The binder, an antibody Fv, covers a largely helical surface of a polyketide synthase, where acidic side chains lie beside a small hydrophobic patch and a short exposed loop.

Target sequence: MPVQLTATEIEQWLVGRVVAYGKIQADDFTVDTPLAELGLDSVYALTLCGDIEDEFQLEVDPTIVWDHPTIRELAEGILQRAEE

Starting design: VH: QVQLVQSGAEVKKPGASVKVSCKASGYTFTRYFMHWVRQAPGQGLEWMGYIKLSSGKTKYHQNFKDRVTMTRDTSISTAYMELSRLRSDDTAVYYCARNHGGINYIPSLYYWGQGTTVTVSS VL: DIVMSQSPSSLSASVGDRVTITCKSSQSLLYSGLPYRNLAWYQQKPGKSPKLLIYWTSNRESGVPDRFSGSGSGTDFTLTISSLQPEDFATYYCQQQRGGYTFGQGTKLEIK

Predicted complex (target, then binder):
């Protein structure tokens, strides 16, 4: 069976992106913390969407961030989009 | 199945431009990116950039940024790479390539066109 | 941009030999979340398009024999062919996928 990308791997990548943006440290949130509480305004949401596209070679609608408002939910949304 | 079929060989003079096409079939064209890679005779592979086929946004390697334009026509599932101000050292085979994608979500370049030979000579 | 340096640039070997090709990146390919997913290996035979062998540093593509293996992390990566076969004489390229998609300069593997 080919190795598959997992929601947990995407979560860990997303945590790294949030920390890299410099608004919050990894110990200060969980994958269930609302993205709005992580300091992700609309500019950083667009930046995150661009990073998702470049990392996964997958175009996503920016609404994915609003439709999946936690790291856990966003990771599941990315995985679902990749399978479509 | 997935196929990438490129336009035919080109002979150009220095200073001209060349536009290579890459027609895709067997998958949803706009779901993926298209990469362009070239290879001069006897030399290695050189990544030129990619285009996001839905949005048309591009990322170019710095060495080509001022001379390359990547575009697409989604209505005919075709990507294009245009290289301007050609020099003799642009003589190469030009490939389009698509990431693996799908259930494994692999960014590596699994699907390749057959290559288009571009010869730049005076 | 991340520069990839392969060694050796060419290599002569016999059928049955164990062959190791190395690739070194100018920057760490470790990236938050998915550090192993940034390196691939390709095989190319004369007159043919490249063929993906190894993705995610060490995962063989479907149909690739298990004599091919990849390993490494950070800046240092290897491709090993454990028992060389006649069909393995080709040029091999690594490619980083962390930022841009740059290739190593290639390693030409020739029959002795």
């Amino acid at each position: 069976m080919p190795v598959q990308l997992t929601a947990t791997e995407i979560e860990q990548w997303l945590v790294g992106r949030v920390v890299a943006y410099g608004k919050i440290q990894a110990d200060d949130f969980t994958v269930d913390t609302p993205l709005a509480e992580l300091g992700l305004d609309s500019v950083y949401a667009l930046t995150l969407c661009g990073d998702i596209e470049d990392e996964f070679q997958l175009e996503v609608d920016p609404t994915i961030v609003w439709d999946h408002p936690t790291i856990r939910e966003l990771a599941e949304g990315i995985l679902q989009r990749a399978e479509e | 199945q997935v196929q990438l079929v490129q336009s035919g060989a080109e002979v150009k003079k220095p200073g001209a431009s060349v536009k290579v096409s890459c027609k895709a079939s067997g998958y949803t064209f706009t779901r993926y990116f298209m990469h362009w890679v070239r290879q001069a005779p006897g030399q290695g592979l050189e990544w030129m950039g990619y285009i996001k086929l839905s949005s048309g946004k591009t990322k170019y390697h710095q060495n080509f940024k001022d001379r390359v334009t990547m575009t697409r026509d989604t209505s005919i599932s075709t990507a294009y790479m245009e290289l301007s101000r050609l020099r003799s050292d642009d003589t190469a085979v030009y490939y389009c390539a698509r990431n693996h994608g799908g259930i494994n979500y692999i960014p590596s370049l699994y699907y390749w066109g057959q290559g288009t030979t571009v010869t730049v000579s005076s | 941009d991340i520069v990839m340096s392969q060694s050796p640039s060419s290599l002569s070997a016999s059928v049955g030999d164990r062959v190791t090709i190395t690739c070194k990146s100018s920057q760490s390919l470790l990236y938050s979340g998915l550090p192993y997913r940034n390196l691939a290996w390709y095989q190319q035979k004369p007159g043919k398009s490249p063929k993906l062998l190894i993705y995610w540093t060490s995962n063989r593509e479907s149909g690739v024999p298990d004599r091919f293996s990849g390993s490494g992390s950070g800046t240092d990566f290897t491709l090993t062919i454990s028992s060389l076969q006649p069909e393995d004489f080709a040029t091999y390229y690594c490619q980083q996928q962390r930022g841009g998609y740059t290739f190593g300069q290639g390693t030409k593997l020739e029959i002795k």

HC and LC mark the binder's heavy and light chains, each numbered sequentially, and residues without a chain label belong to the target. All structures, and the outcomes judged from their interfaces, are computed rather than measured. Each variant is made from, and compared with, the baseline: the best design so far.

## Variant 1: HC 102

The mutation is G to R at HC position 102, in CDR-H3, where glycine grazes A82. It is predicted to be advantageous and is kept. The arginine lightly contacts E84 as well as A82, and its charge probably suits the target's acidic C-terminus.

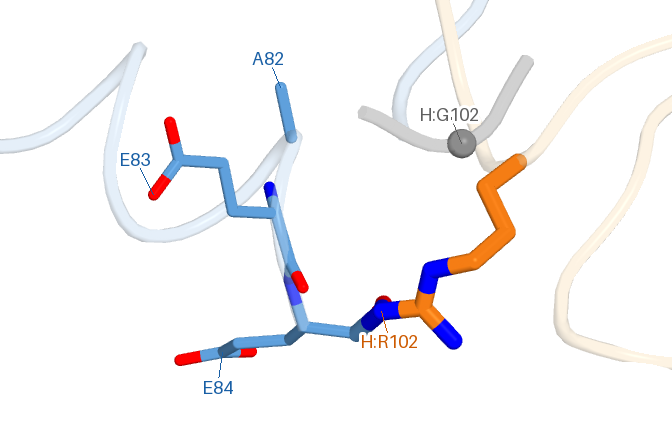
G to R at HC position 102 near A82, E83 and E84, with the old residue gray, the new orange and the target's blue. The close-ups each come from a single predicted structure, whose polar contacts are dashed; the text goes by what most predictions agree on, which may be fewer bonds.

## Variant 2: HC 54, HC 104 and LC 36

This variant combines S to K at HC position 54, N to R at HC position 104 and Y to R at LC position 36. The serine's backbone hydrogen-bonds to E59, the asparagine brushes L5, and the tyrosine brushes E9.

Predicted affinity is higher, and all three mutations enter the baseline. HC K54 keeps the backbone bond and rests against E59, HC R104 meets Q4, and LC R36 has no stable partner. Added positive charge may complement the acidic surface, but no single mutation can be credited.

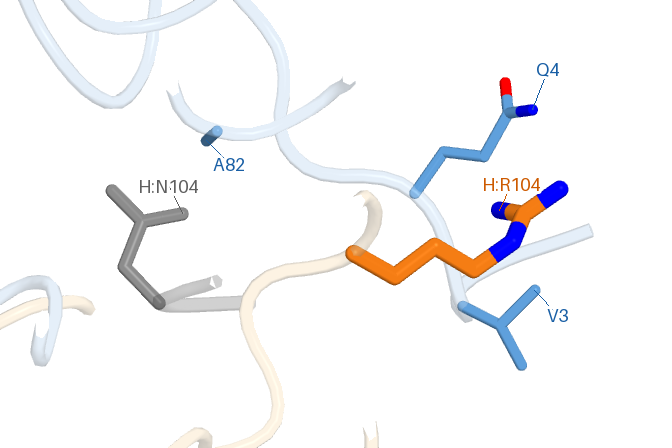
N to R at HC position 104 near V3, Q4 and A82, with the old binder overlaid on the new pose.

## Variant 3: HC 99

HC N99, in CDR-H3, only skims Q57. Changing N to D at position 99 is predicted to be tolerated, without advantage, so the baseline stands. Aspartate skims Q57 too, while LC P35 gains contact with E9 and LC L34 loses F56.

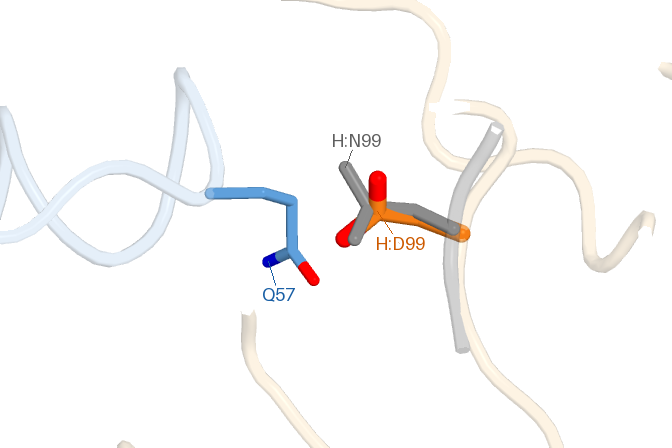
N to D at HC position 99, beside Q57.

## Variant 4: LC 98

R to K at LC position 98 replaces a CDR-L3 arginine in marginal contact with E55. Predicted affinity is essentially unchanged, and arginine stays. Lysine finds no lasting partner, which suggests that the original contact contributes little.

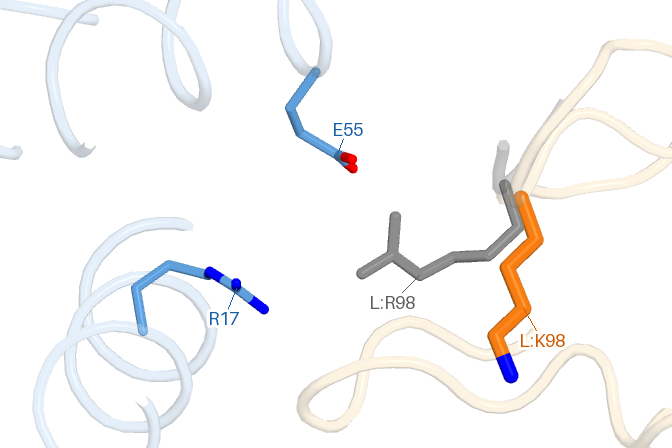
R to K at LC position 98, with R17 and E55.

## Variant 5: LC 101

Y to L at LC position 101 removes a CDR-L3 tyrosine that hydrogen-bonds to Q57. The variant is inferior by the score and is dropped. Leucine makes no consistent contact, and a wholly nonpolar side chain may be ill-suited to this polar neighborhood.

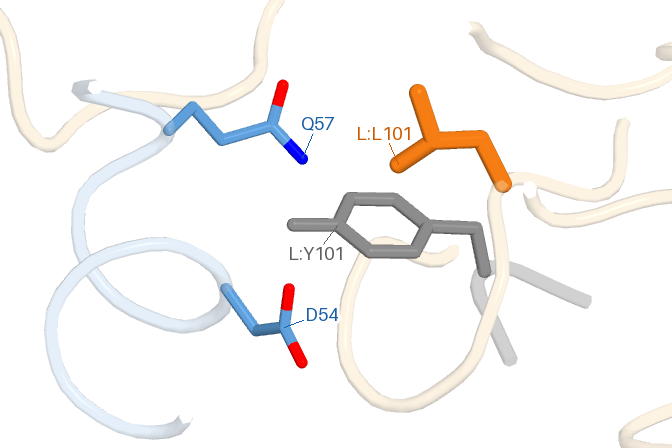
Y to L at LC position 101, with D54 and Q57.

## Variant 6: HC 52, HC 104 and LC 37

The mutations are K to R at HC position 52, R to N at HC position 104 and R to H at LC position 37. HC K52 forms salt bridges with E53 and D54, HC R104 lies against Q4, and LC R37 pairs with E9.

Together they are predicted to weaken binding severely and are discarded. The complex cannot be modelled reliably, so the new contacts are unknown. Disrupted charge pairing is a plausible cause, though the individual effects cannot be separated.

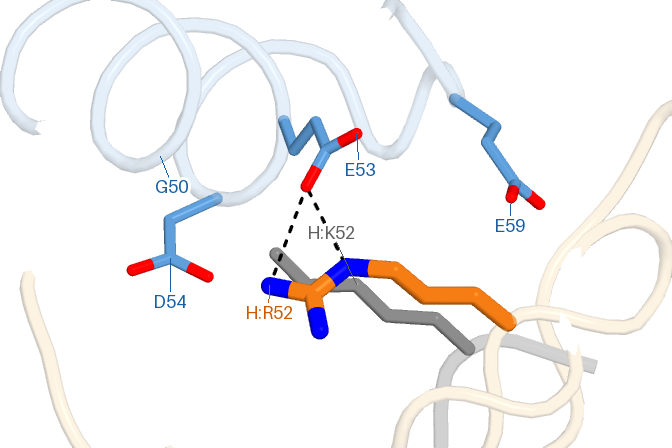
K to R at HC position 52, with G50, E53, D54 and E59.

## Variant 7: HC 99, HC 102 and LC 55

N to S at HC position 99 accompanies R to F at HC position 102 and Y to Q at LC position 55. The asparagine grazes Q57, the arginine grazes A82, E83 and E84, and the framework tyrosine has no regular target contact.

This combination is expected to reduce affinity and is set aside. None of the new residues engages the target steadily. Losing a positive charge near the acidic C-terminus may contribute.

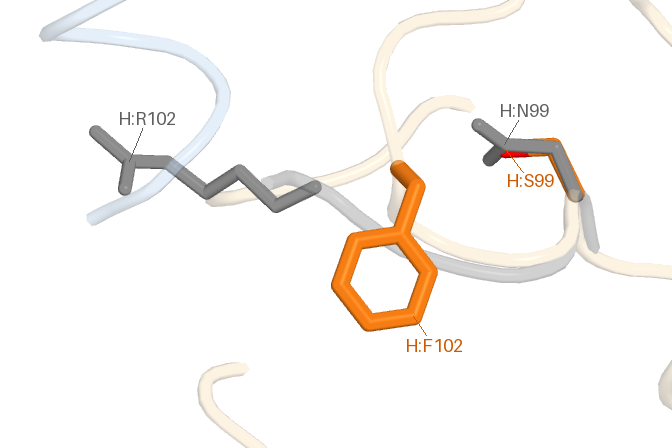
R to F at HC position 102 and N to S at HC position 99, with the old binder overlaid on the new pose.

## Variant 8: HC 53

In CDR-H2, HC L53 hydrogen-bonds to E59 through its backbone. With L to H at position 53, predicted affinity is lower, so leucine remains. Histidine only brushes E59 and the bond disappears, suggesting that the side chain helps set the backbone's position.

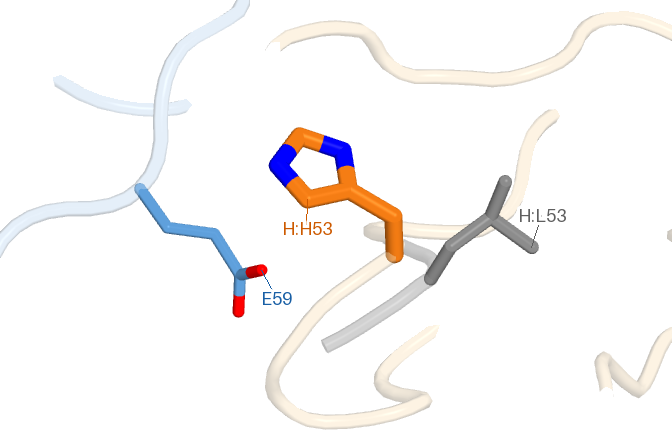
L to H at HC position 53, beside E59.

## Variant 9: LC 101

Y to Q at LC position 101 again replaces the tyrosine bonded to Q57. The mutation is predicted to be tolerated but is not adopted. Glutamine has no stable target contact, while LC Y31 gains one with E55. Since both glutamine and leucine lose the bond, that loss alone cannot explain leucine's result. Polarity or the added contact may make the difference.

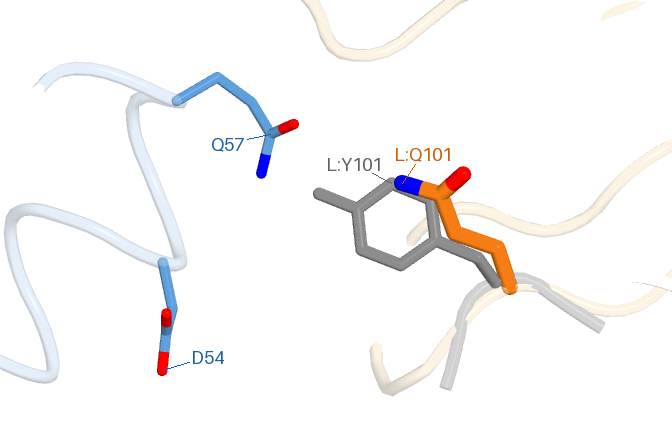
Y to Q at LC position 101, with D54 and Q57.

## Variant 10: HC 30, HC 33 and HC 105

The HC receives T to D at position 30, F to K at position 33 and Y to R at position 105. The threonine skims E59, the phenylalanine lies across E53, Q57, L58 and E59, and the tyrosine covers L5 and F56.

The set is predicted to be highly damaging and is rejected. No dependable binding pose emerges. Exchanging two packed rings for charged side chains probably removes important nonpolar contact, and the aspartate may repel E59.

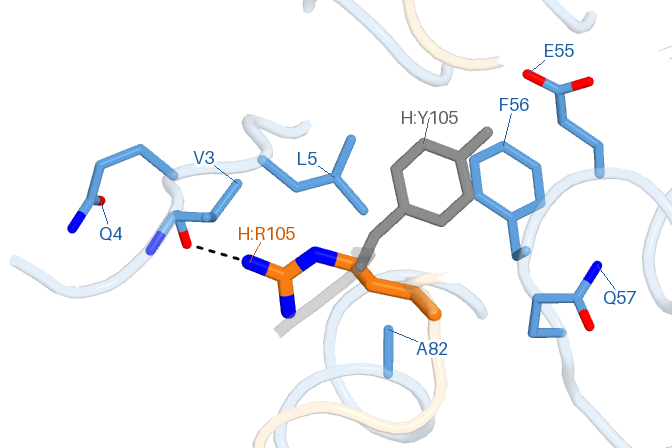
Y to R at HC position 105, with target residues including L5 and F56.

## Variant 11: HC 99

N to L at HC position 99 replaces the asparagine that just reaches Q57. This is predicted to strengthen binding and becomes the baseline. Leucine packs against Q57, apparently filling the space better than asparagine or aspartate. Even a polar target residue offers carbon atoms for nonpolar contact.

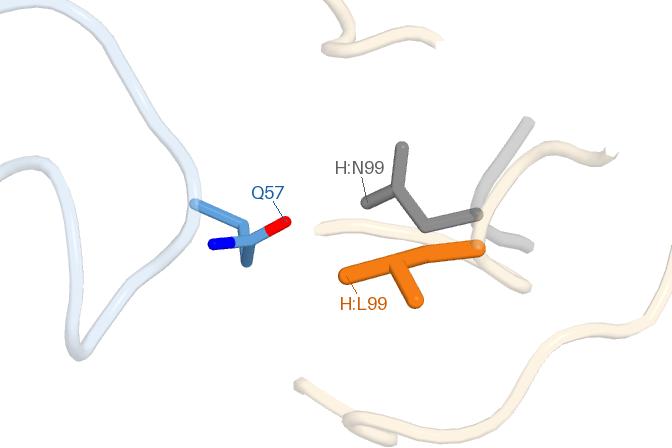
N to L at HC position 99, beside Q57.

## Variant 12: HC 33 and HC 105

F to L at HC position 33 is paired with Y to K at HC position 105. The phenylalanine spans E53, Q57, L58 and E59. The tyrosine contacts L5 and F56 and hydrogen-bonds to the E55 backbone.

Predicted affinity is far lower, and both rings stay. Leucine reaches only Q57 and L58, and lysine holds none of the tyrosine's contacts. Lost packing at either site could be responsible.

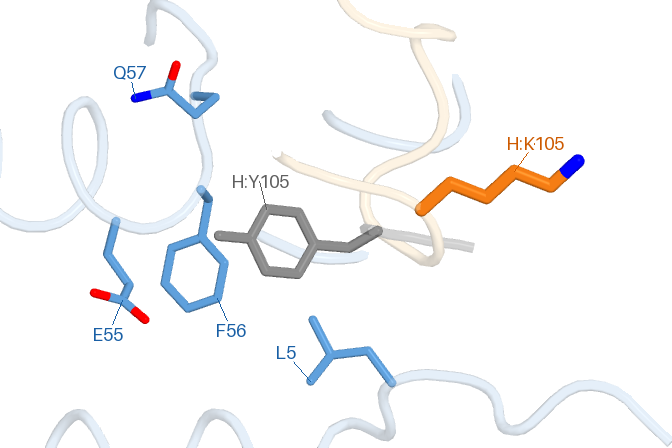
Y to K at HC position 105, with L5, E55, F56 and Q57.

## Variant 13: HC 103

I to Y at HC position 103 alters a CDR-H3 residue resting on E83. The variant is about equal by the score, leaving the baseline in place. Tyrosine trades E83 for a glancing contact with Q4, so the isoleucine's packing seems dispensable.

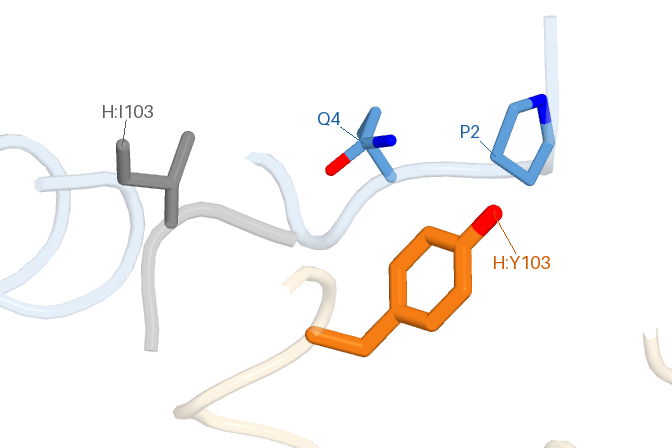
I to Y at HC position 103 near P2 and Q4, with the old binder overlaid on the new pose.

## Variant 14: HC 33

F to P at HC position 33 changes only the CDR-H1 ring covering E53, Q57, L58 and E59. It is expected to reduce affinity sharply and is not kept. Proline retains just Q57. The ring's breadth likely matters, although proline may also distort the backbone.

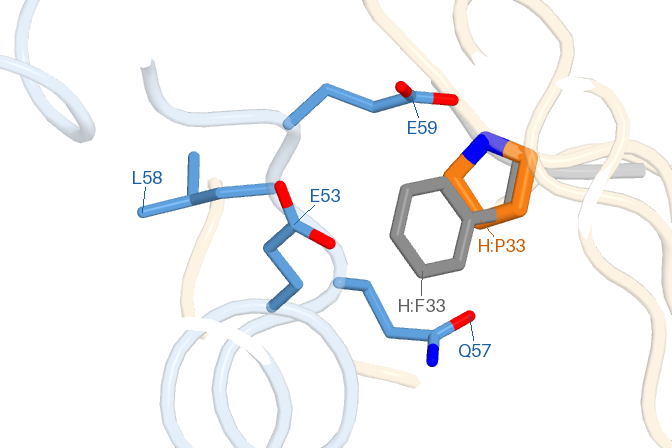
F to P at HC position 33, with E53, Q57, L58 and E59.

## Variant 15: HC 103 and LC 31

I to N at HC position 103 joins Y to W at LC position 31, in CDR-L1. The isoleucine sits against E83, and the tyrosine grazes R17.

The pair is expected to enhance affinity and is carried forward. HC N103 only brushes A82 and E83, whereas LC W31 settles against L5, E9, W13, E55 and F56 and hydrogen-bonds to E55. HC Y105 shifts from F56 to Q4 and E83, and LC R37 bonds to the E55 backbone. Tryptophan's coverage of the hydrophobic patch is a plausible explanation, but neither mutation is tested alone.

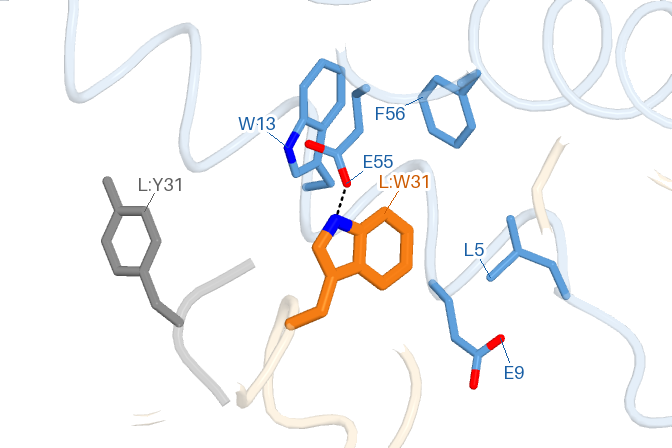
Y to W at LC position 31 near L5, E9, W13, E55 and F56, with the old binder overlaid on the new pose.

## Variant 16: HC 52

K to G at HC position 52 removes the CDR-H2 side chain that bridges E53 and D54 and leans on E59. The variant is greatly inferior by the score, so lysine stays. Glycine scarcely reaches E59. HC K57 and HC K59 take over salt bridges to E53 and D54 respectively, yet fail to compensate, suggesting that the placement of the charge matters.

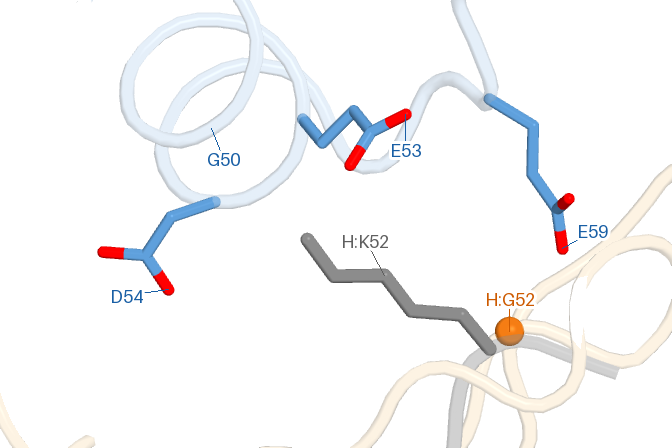
K to G at HC position 52, with G50, E53, D54 and E59.

## The resulting design

Variant 15 is the best overall, with predicted affinity far above that of the start. It carries HC K54, HC L99, HC R102, HC N103, HC R104, LC W31 and LC R36.

Final design: VH: QVQLVQSGAEVKKPGASVKVSCKASGYTFTRYFMHWVRQAPGQGLEWMGYIKLKSGKTKYHQNFKDRVTMTRDTSISTAYMELSRLRSDDTAVYYCARLHGRNRYIPSLYYWGQGTTVTVSS VL: DIVMSQSPSSLSASVGDRVTITCKSSQSLLWSGLPRRNLAWYQQKPGKSPKLLIYWTSNRESGVPDRFSGSGSGTDFTLTISSLQPEDFATYYCQQQRGGYTFGQGTKLEIK

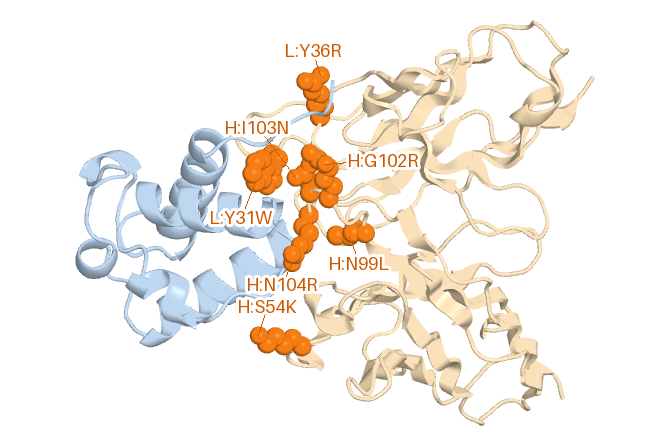
The final complex, with the target pale blue, the binder pale orange and side chains that differ from the start as orange spheres.

The predictions favor a binder built around the target's E53 to E59 segment. This calls for a broad aromatic ring at HC 33, a lysine at HC 52 pairing with E53 and D54, and a leucine at HC 99 against Q57. The backbone of HC 53 to 55 holds E59, with leucine preferred to histidine at HC 53. At LC 101, tyrosine or glutamine fares better than leucine.

On evidence from combined mutations, the predictions also favor large aromatics at LC 31 and HC 105 around L5, and added positive charge at the rim, where only HC R102 is supported individually. They argue against shrinking HC 33, stripping the side chain from HC 52, or exchanging the packed rings for charged residues, even on so acidic a target.